Redesigning an antibody against a mycobacterial metallothionein

The target was a prokaryotic metallothionein from Mycobacteriaceae, possibly one domain of a longer protein. Metallothioneins are small, cysteine-rich proteins that bind metal ions.

Target: MSTIVEHDTITWVLNGTHYCDHGHCSQEATIVAASAHNARFCSDHTDRAAATAAEPGFTGWYRILATHYCGTVLVANVHAI

The binder was an antibody Fv, one heavy and one light variable domain. Nothing described here was made or tested in a laboratory: the structures are models, and every statement about binding is a prediction.

Starting design: VH: QVQLVQSGAEVKKPGSSVKVSCKASGGSISNDAISWVRQAPGQGLEWMGWILPLFGLENYAQKFQGRVIITADESSNTAYMELNSLKSEDTAVYYCAKAPVKILAGGGFTFDRGFDIWGQGTMVTVSS VL: DIVLTQTPLSLPVSLGDQASISCRSSQSHLDSYGSNNLHWYLQKPGQSPKLLIYKVSNRFSGVPDRFSGSGSGTDFTLKISRVEAEDLGVYFCSQRSLTDTITFGAGTKLELK

Folding the sequences together gives this model.
């Protein structure tokens, strides 16, 4: 049985965009939450992430390594922080 | 265990299309990544794209984007690769291959175990 | 786009020799979690490729222990400690990119002198 820690890149289907979720920020996100809404933030807004960590179902933060599209579907490759 | 059996050899004219099938037995294709890889005579392996039926996702090599369509029919346990606007340079053996997919907590997935099962290959000859 | 450079392209051996095949990746962004989606395959004449090693160093089921893989970063090696006749053929490395595309190396032909 392999552990989740042994998987260093994970592919996620992201709802929405690859941009930061803080207010009207237009910067690309660099981290994303494993949570119901996959809240994501750029490097300038990581101090706002504490509220996300309090959400039900939150299990951790992931660094976004790259994003790409499979057809019209936004996909990210991430690793756990 | 799982086997992938491909449709037979084809001879095609330039400008036409080919559709190669890849039928799985001994397991379902729904939970794996199914790739198509081709090999021109005397040449190396060239990845064309994959399909993940469970997630409804496809990804294509940029070289083939717009010319290749990869589909899956879960009811017949069969994947397909269709290559359009054939040229003589498309003469090759076409393989299907599968990689196991692991679904992780939180909804992510990975397929980092390589192609563990390959079809026998389908020769497609494009002759003018 | 990943480019995988294999060396040598042809490797003549005698049976019983040790063999070493190199694969160098243009992708340098692997992190401390060891995300090395680098795999090795053997293709014998007239056959489909078969998986030998996955994730750099893990032998696939049924692969003899004379095969070993190693490497990190951009430099990877497949070694065969004592070449047997059934090991002859073309060896390919492959790697999955951060955009989920797959690249193969050009291949290394292991052949008798």
């Amino acid at each position: 049985m392999s552990t989740i820690v042994e998987h260093d890149t994970i592919t996620w289907v992201l709802n929405g965009t690859h941009y930061c979720d803080h207010g009207h920020c237009s910067q690309e996100a660099t981290i994303v939450a494993a949570s119901a809404h996959n809240a994501r933030f750029c490097s300038d807004h990581t101090d706002r992430a504490a509220a996300t960590a309090a959400e039900p179902g939150f299990t951790g933060w992931y660094r976004i390594l790259a994003t790409h599209y499979c057809g019209t579907v936004l996909v990210a490759n991430v690793h756990a922080i | 265990q799982v086997q992938l059996v491909q449709s037979g050899a084809e001879v095609k004219k330039p400008g036409s299309s080919v559709k190669v099938s890849c039928k799985a037995s001994g397991g379902s294709i729904s939970n794996d990544a199914i790739s198509w890889v081709r090999q021109a005579p005397g040449q190396g392996l060239e990845w064309m794209g994959w399909i993940l039926p469970l997630f409804g996702l496809e990804n294509y090599a940029q070289k083939f984007q717009g010319r290749v369509i990869i589909t899956a029919d879960e009811s017949s346990n069969t994947a397909y690769m269709e290559l359009n606007s054939l040229k003589s340079e498309d003469t090759a053996v076409y393989y299907c291959a599968k990689a196991p997919v692991k679904i992780l907590a939180g909804g992510g997935f990975t397929f980092d175990r390589g192609f563990d099962i390959w079809g026998q290959g389908t020769m497609v000859t494009v002759s003018s | 786009d990943i480019v995988l450079t294999q060396t040598p392209l042809s490797l003549p051996v005698s049976l019983g020799d040790q063999a070493s095949i190199s694969c160098r990746s243009s992708q340098s962004h692997l992190d401390s979690y060891g995300s090395n989606n680098l795999h090795w395959y053997l293709q014998k004449p007239g056959q489909s490729p078969k998986l030998l090693i996955y994730k750099v160093s893990n032998r696939f089921s049924g692969v003899p222990d004379r095969f070993s893989g190693s490497g990190s970063g951009t430099d990877f090696t497949l070694k065969i400690s004592r070449v047997e006749a059934e090991d002859l053929g073309v060896y390919f490395c492959s790697q999955r990119s951060l955009t989920d595309t797959i690249t193969f190396g050009a291949g290394t032909k292991l052949e008798l002198k």

Residues are numbered straight along each chain as shown, not by an antibody numbering scheme. The site on the target was mostly strand. One part ran from D8 and T9 through I10, T11, W12 and V13; others held L65, A66, T67, H68 and C70, and V73, V75 and N77. Greasy side chains sat there beside threonines, histidines and an asparagine, so the surface offered both oily patches and chances for hydrogen bonds.

In the starting model the heavy chain covered the greasier part. W50, L57 and N59 in CDR-H2 lay against the target's C70, with L57 also reaching V73. In CDR-H3, L104 rested on I10, while F109 packed against T11 and paired with it backbone to backbone. The light chain did more of the polar work. Its N37 and R96 hydrogen-bonded to T9, R96 also to N77, and D100 bonded to T11, H68 and N77. L98 sat on L65 while its backbone bonded to N77, and T99 packed against H68 and bonded to it through its backbone. This was the first baseline, and each design below was compared with the best one so far.

The first design carried light L98->V, a change in CDR-L3, and it was predicted to bind worse than the baseline. L98 had filled space against the target's L65. Valine is also greasy but shorter, so it may have filled that space less well. The model did not place V98 reliably, so its own contacts can't be read. The baseline stayed as it was.

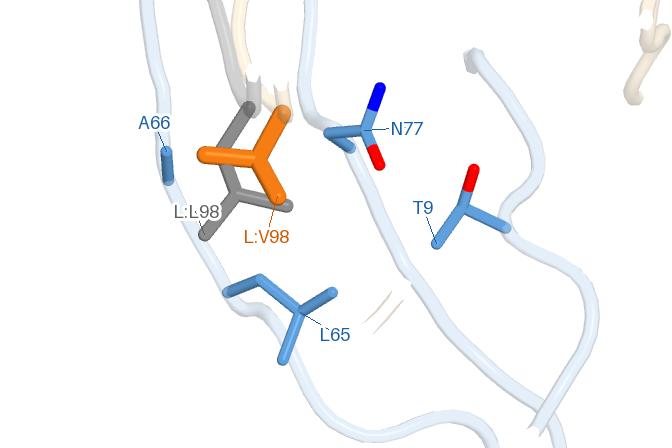
Light L98->V with the target's T9, L65, A66 and N77; the old side chain is gray, the new one orange and the target blue. These views use one predicted model apiece and draw its polar contacts as dashes; the text goes by what most predictions agree on, which may be fewer bonds.

Next came heavy F109->Y, in CDR-H3, and predicted binding was reduced. F109 had packed on the target's T11 as well as pairing with its backbone. Tyrosine keeps the ring but adds a hydroxyl, and a likely cost is placing that polar group where a purely greasy ring had been. The position of Y109 was too uncertain to test the idea. The baseline was kept.

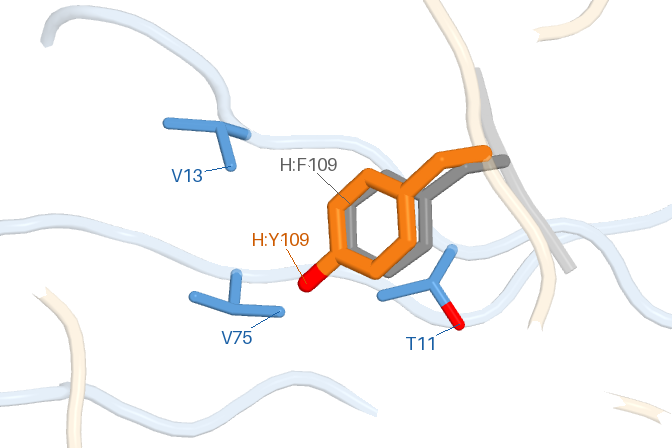
Heavy F109->Y with the target's T11, V13 and V75.

The third design made the change light H29->E, in CDR-L1, and its predicted binding was improved. Residue 29 had no lasting contact with the target before or after, so the benefit can't be traced to anything E29 touched. Elsewhere, light K55 formed a salt bridge with the target's E6, and light D100 lost its hydrogen bond to T11 but kept those to H68 and N77. The contacts leave the gain unexplained. This design became the baseline, and E29 was carried forward.

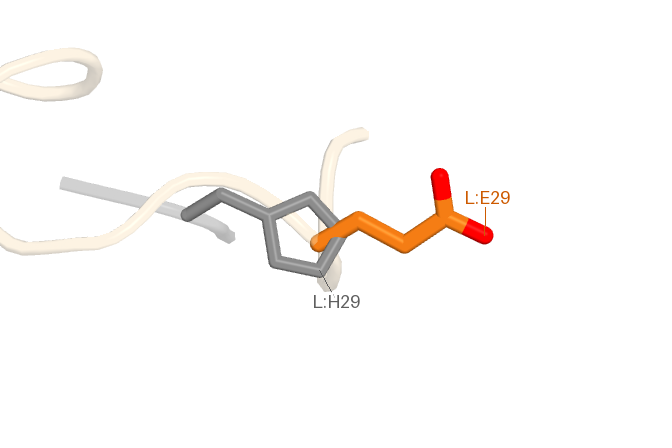
Light H29->E, where no target residue is close enough to be drawn.

Heavy L57->N, in CDR-H2, followed, and the design was predicted to bind far worse. L57 had packed against the target's C70 and V73. Asparagine is polar, and a plausible reading is that it gave up greasy contact without a suitable partner in return. N57 had no dependable modelled position, so that remains an inference. The baseline kept its leucine.

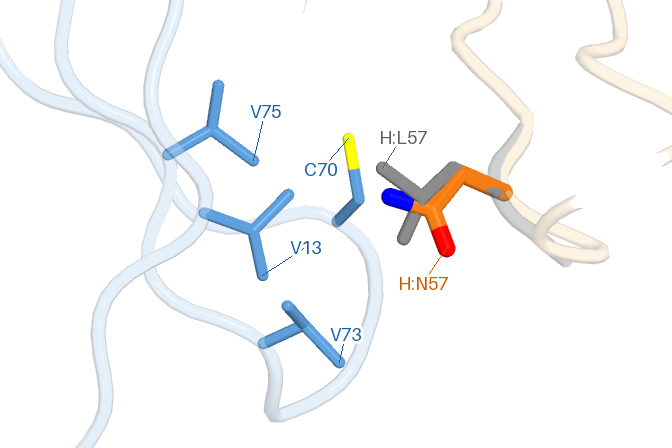
Heavy L57->N, laid onto the earlier design's pose, with the target's V13, C70, V73 and V75.

Two changes went together in the next design, heavy T110->L in CDR-H3 and light L98->I in CDR-L3. Predicted binding was much reduced. L110 gained packing on the target's I10, where T110 had only grazed T9. I98 kept the backbone hydrogen bond to N77 but shifted its packing from L65 to A66. Light D100 regained its bond to T11, while the K55 salt bridge with E6 disappeared. Since the changes came as a pair, the loss can't be assigned to either one. The baseline was unchanged.

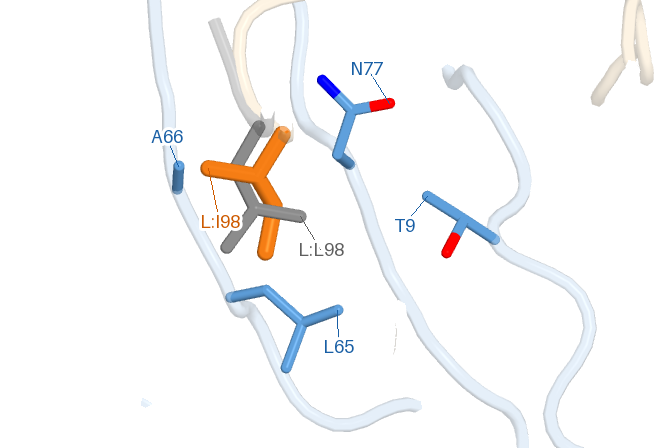
Light L98->I with the target's T9, L65, A66 and N77.

Heavy L104->F, in CDR-H3, was then tried, and it was predicted to bind worse. That is not obvious from the contacts. F104 still packed on the target's I10, heavy W50 and N59 settled against C70, and the side chain of heavy T110 bonded to the backbone of T9. The model showed more contacts, not fewer, and gave no clear reason for the drop. L104 stayed in the baseline.

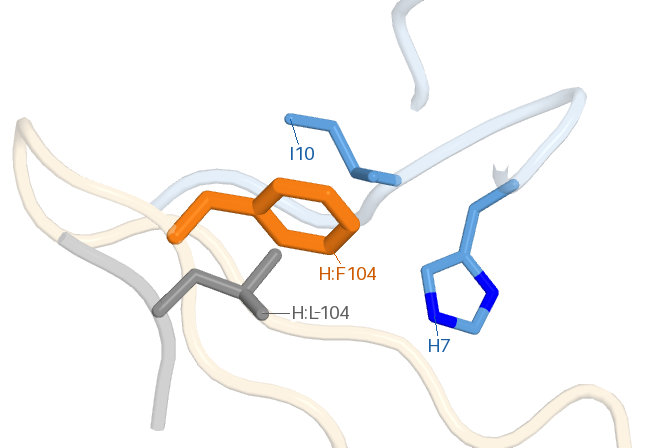
Heavy L104->F with the target's H7 and I10.

With light N37->Y, in CDR-L1, predicted binding fell by a large margin. N37 had only brushed the target's T9 in the baseline. Y37 packed on T9 and hydrogen-bonded to its backbone, which looks like an advance. Heavy N59 also gained contact with C70, though heavy L57 lost its own. The local picture does not account for so large a loss, and it is a reminder that added contacts need not mean better predicted binding. The baseline held.

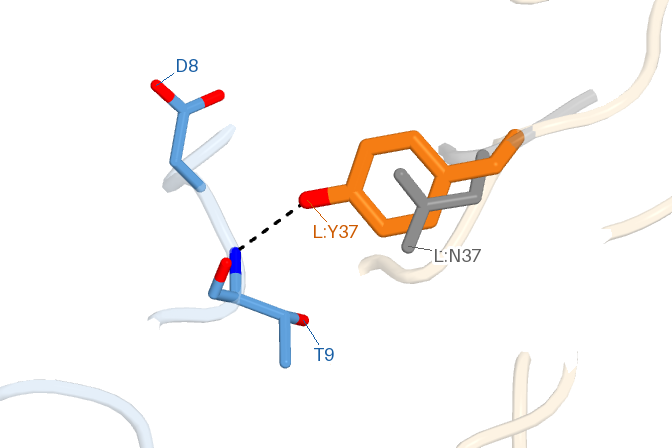
Light N37->Y with the target's D8 and T9.

The following design paired light S35->R, in CDR-L1, with light D100->L, in CDR-L3, and it was predicted to bind far worse. S35 had no steady contact with the target, whereas D100 hydrogen-bonded to H68 and N77 and packed on H68. Leucine can't make side-chain hydrogen bonds, so losing those may have contributed. Neither new residue was placed with confidence, and with two changes at once the blame can't be divided. Both were dropped.

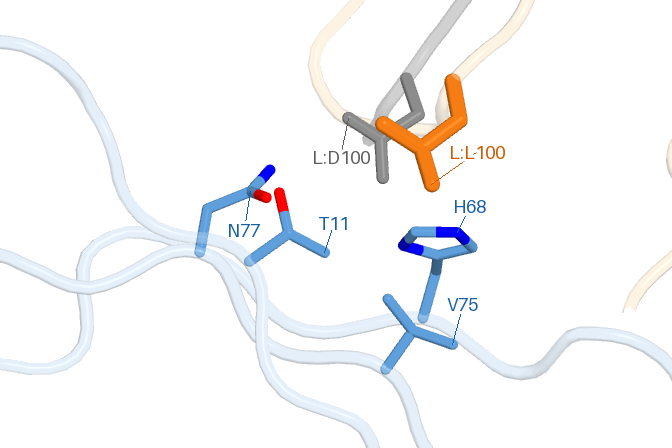
Light D100->L with the target's T11, H68, V75 and N77.

Heavy D112->Y, in CDR-H3, and light R96->L, in CDR-L3, were combined next, and predicted binding was reduced. D112 had stood near the target's D8, negative beside negative, and the change to tyrosine removed that clash of charge. R96 had lightly touched T11 and N77, and L96 held no steady contact. Heavy T110 gained a bond to the backbone of T9, and light D100 one to T11. Losing arginine's polar, charged group may have outweighed these gains, but the pairing leaves that open. The baseline did not move.

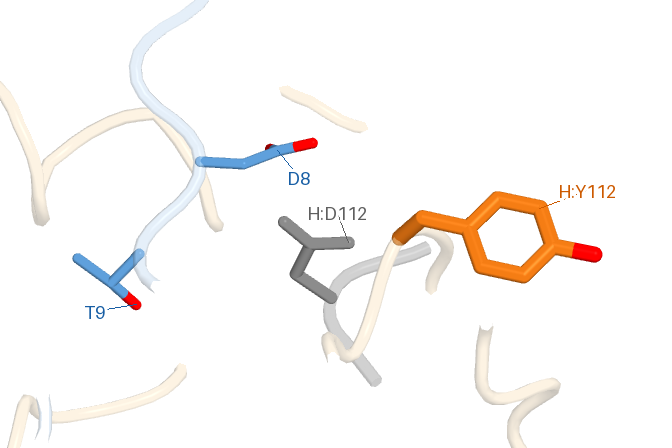
Heavy D112->Y with the target's D8 and T9.

Light L98->T returned to CDR-L3, and this design was predicted to bind far worse. The baseline leucine packed on the target's L65 and bonded to N77 through its backbone. Threonine is shorter and partly polar, so it probably offered L65 a poorer greasy surface. T98 could not be positioned reliably. L98 remained.

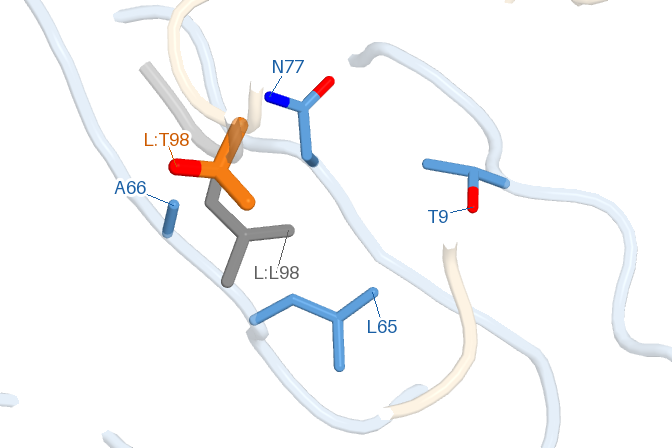
Light L98->T with the target's T9, L65, A66 and N77.

Then came light D31->N, in CDR-L1, together with light R96->S, in CDR-L3. Predicted binding was much reduced. D31 had been a marginal neighbor of the target's L65 and H79, and R96 of T11 and N77. Each change removed a charge, one negative and one positive, and that may have weakened the fit with a partly polar surface. The model gave no trustworthy position for either new residue, and their effects can't be separated. The baseline stayed.

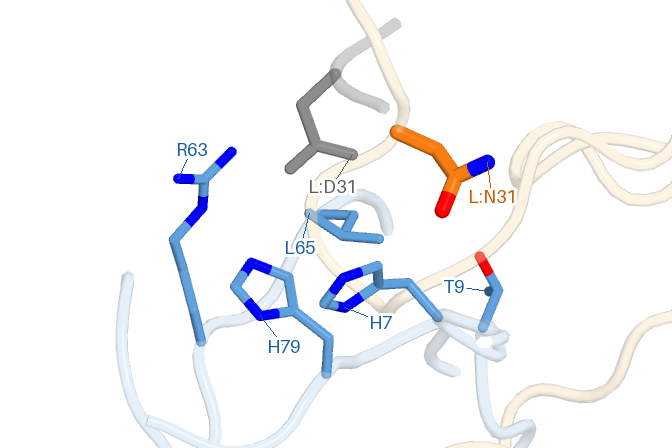
Light D31->N, laid onto the earlier design's pose, with the target's H7, T9, R63, L65 and H79.

Light N37->W, in CDR-L1, was the next change, and the design was predicted to bind better. W37 packed on both T9 and N77 of the target, where N37 had merely touched T9. Light R96 also gained a hydrogen bond to T11, although light Y33 lost its packing on H7. The broad tryptophan ring probably helped by covering two target residues at once; Y37 had packed on T9 alone. This became the new baseline, with E29 and W37 both in place.

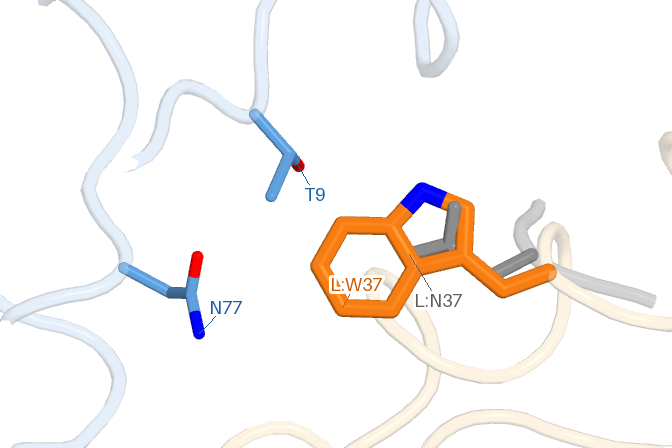
Light N37->W with the target's T9 and N77.

Heavy T110->I, in CDR-H3, left predicted binding essentially unchanged. I110 packed on the target's D8 and I10, a clear increase over T110's light touch on T9. Against that, heavy L57 lost its packing on C70 and light W37 lost its packing on N77. The gains and losses may simply have cancelled. With no advantage shown, the baseline kept T110.

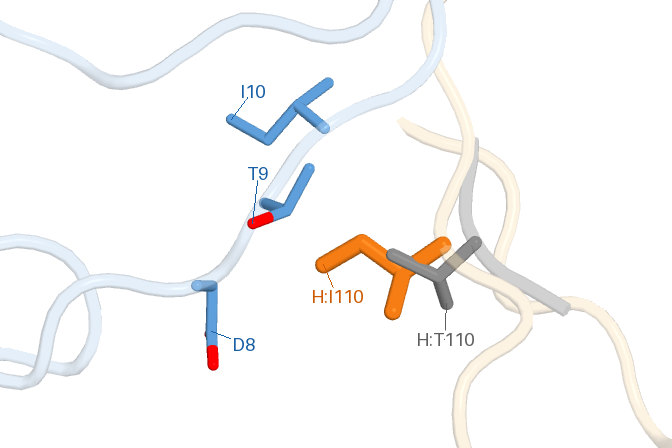
Heavy T110->I with the target's D8, T9 and I10.

Heavy G108->Y, also in CDR-H3, was predicted to bind far worse. G108, with no side chain, had only skimmed the target's I10, T11 and W12. Y108 packed on I10 and W12, so the contacts alone would suggest a gain. One possibility is that a large, rigid ring fitted poorly where there had been only a hydrogen, but the model does not show this directly. Glycine was retained.

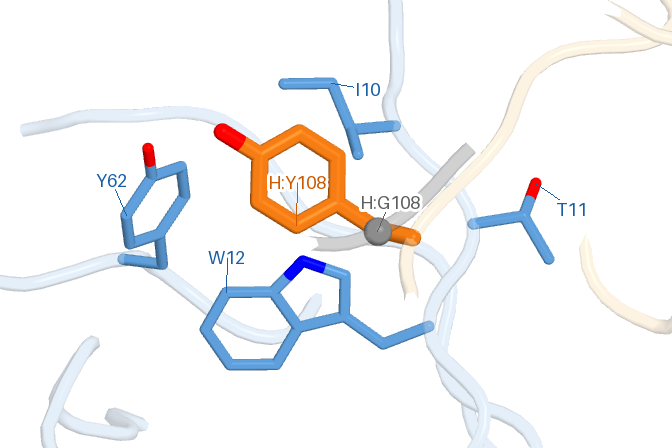
Heavy G108->Y with the target's I10, T11, W12 and Y62.

Heavy G108->M and heavy F109->L, neighbors in CDR-H3, were changed together, and predicted binding was improved. M108 packed on the target's I10, W12 and Y62. L109 kept what F109 had done, packing on T11 and pairing with its backbone. Nearby, the backbones of heavy G106 and G107 gained hydrogen bonds to W12 and V13, and heavy L57 reached V13. Methionine's long, flexible, greasy side chain plausibly suited this patch, but neither change was tested alone, so the credit is shared. Both entered the baseline.

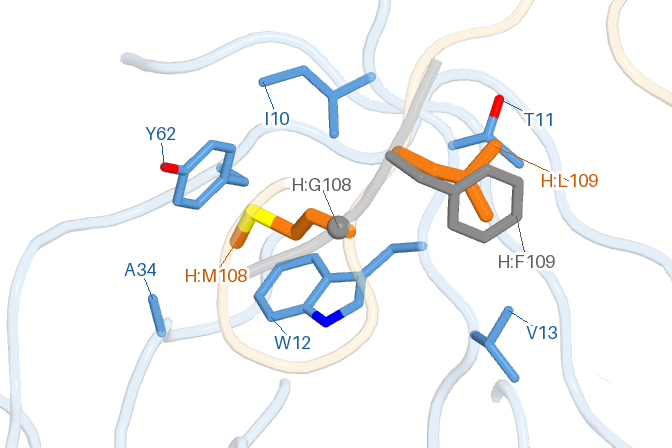
Heavy G108->M and F109->L with the target's I10, T11, W12, V13, A34 and Y62.

Light L98->W and light D100->S, both in CDR-L3, made up the next design, which was predicted to bind far worse. W98 spread over the target's L65, A66 and N77, and its backbone bonded to H68 and N77. S100 kept a hydrogen bond to H68 but lost the one to N77 and the packing on H68, and light Y33 lost its contact with H79. The shorter, uncharged serine may have cost more than the larger ring gained, though the pair can't be split. The baseline stood.

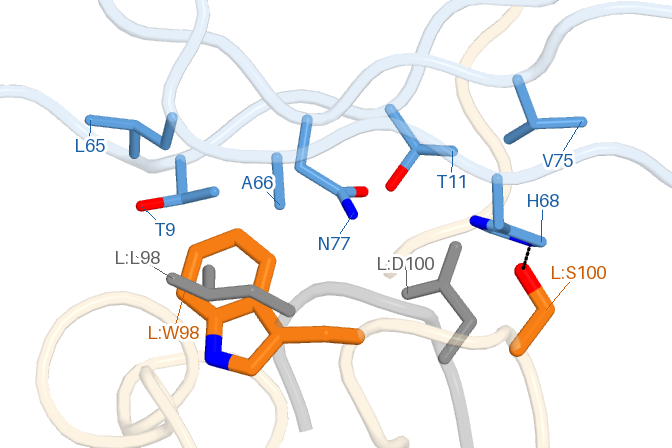
Light L98->W and D100->S with the target's T9, T11, L65, A66, H68, V75 and N77.

That closed the series. The best design overall was the one with heavy M108 and L109, which also carried light E29 and W37. It was predicted to bind far better than the starting antibody.

Best design: VH: QVQLVQSGAEVKKPGSSVKVSCKASGGSISNDAISWVRQAPGQGLEWMGWILPLFGLENYAQKFQGRVIITADESSNTAYMELNSLKSEDTAVYYCAKAPVKILAGGMLTFDRGFDIWGQGTMVTVSS VL: DIVLTQTPLSLPVSLGDQASISCRSSQSELDSYGSNWLHWYLQKPGQSPKLLIYKVSNRFSGVPDRFSGSGSGTDFTLKISRVEAEDLGVYFCSQRSLTDTITFGAGTKLELK

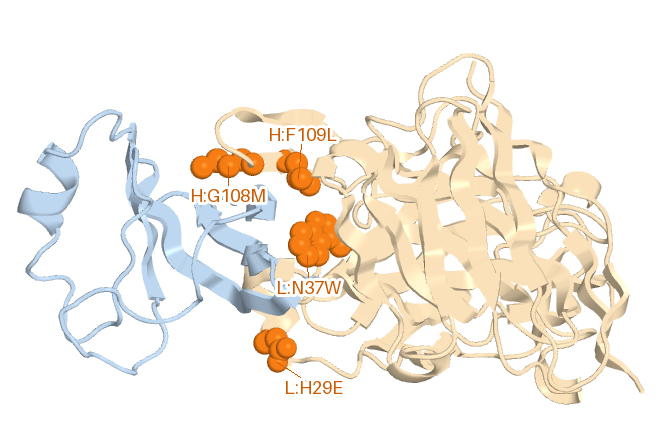
The whole final complex, with the target pale blue, the binder pale orange, and the side chains that differ from the start as orange spheres.

What did this target want from a binder? On the heavy chain, the predictions favored greasy side chains against the strands. L57 lay against V13, C70 and V73, and polar asparagine there was predicted to be very costly. L104 covered I10, and phenylalanine was predicted to be no improvement. At 108 and 109, methionine and leucine were favored as a pair, packing on I10, W12, Y62 and T11, while tyrosine at either position, tried alone, was predicted to be worse. Position 110 looked tolerant of isoleucine, without benefit.

On the light chain, the predictions favored leucine at 98, against L65. Valine and threonine each did worse alone, and isoleucine and tryptophan did worse in pairs that leave their own effects uncertain. Tryptophan was favored at 37, over T9 and N77, but tyrosine was not, so an aromatic ring alone was not enough. D100, bonded to H68 and N77, and R96, bonded to T11, looked worth keeping as polar, charged residues, though each was replaced only alongside another change. Glutamate at 29 was favored for reasons the contacts do not reveal.

The predictions therefore favored a greasy heavy-chain surface beside a light chain that kept its hydrogen bonds. They warned against polar groups in the greasy contacts, and against assuming that a bigger side chain with more contacts will improve predicted binding.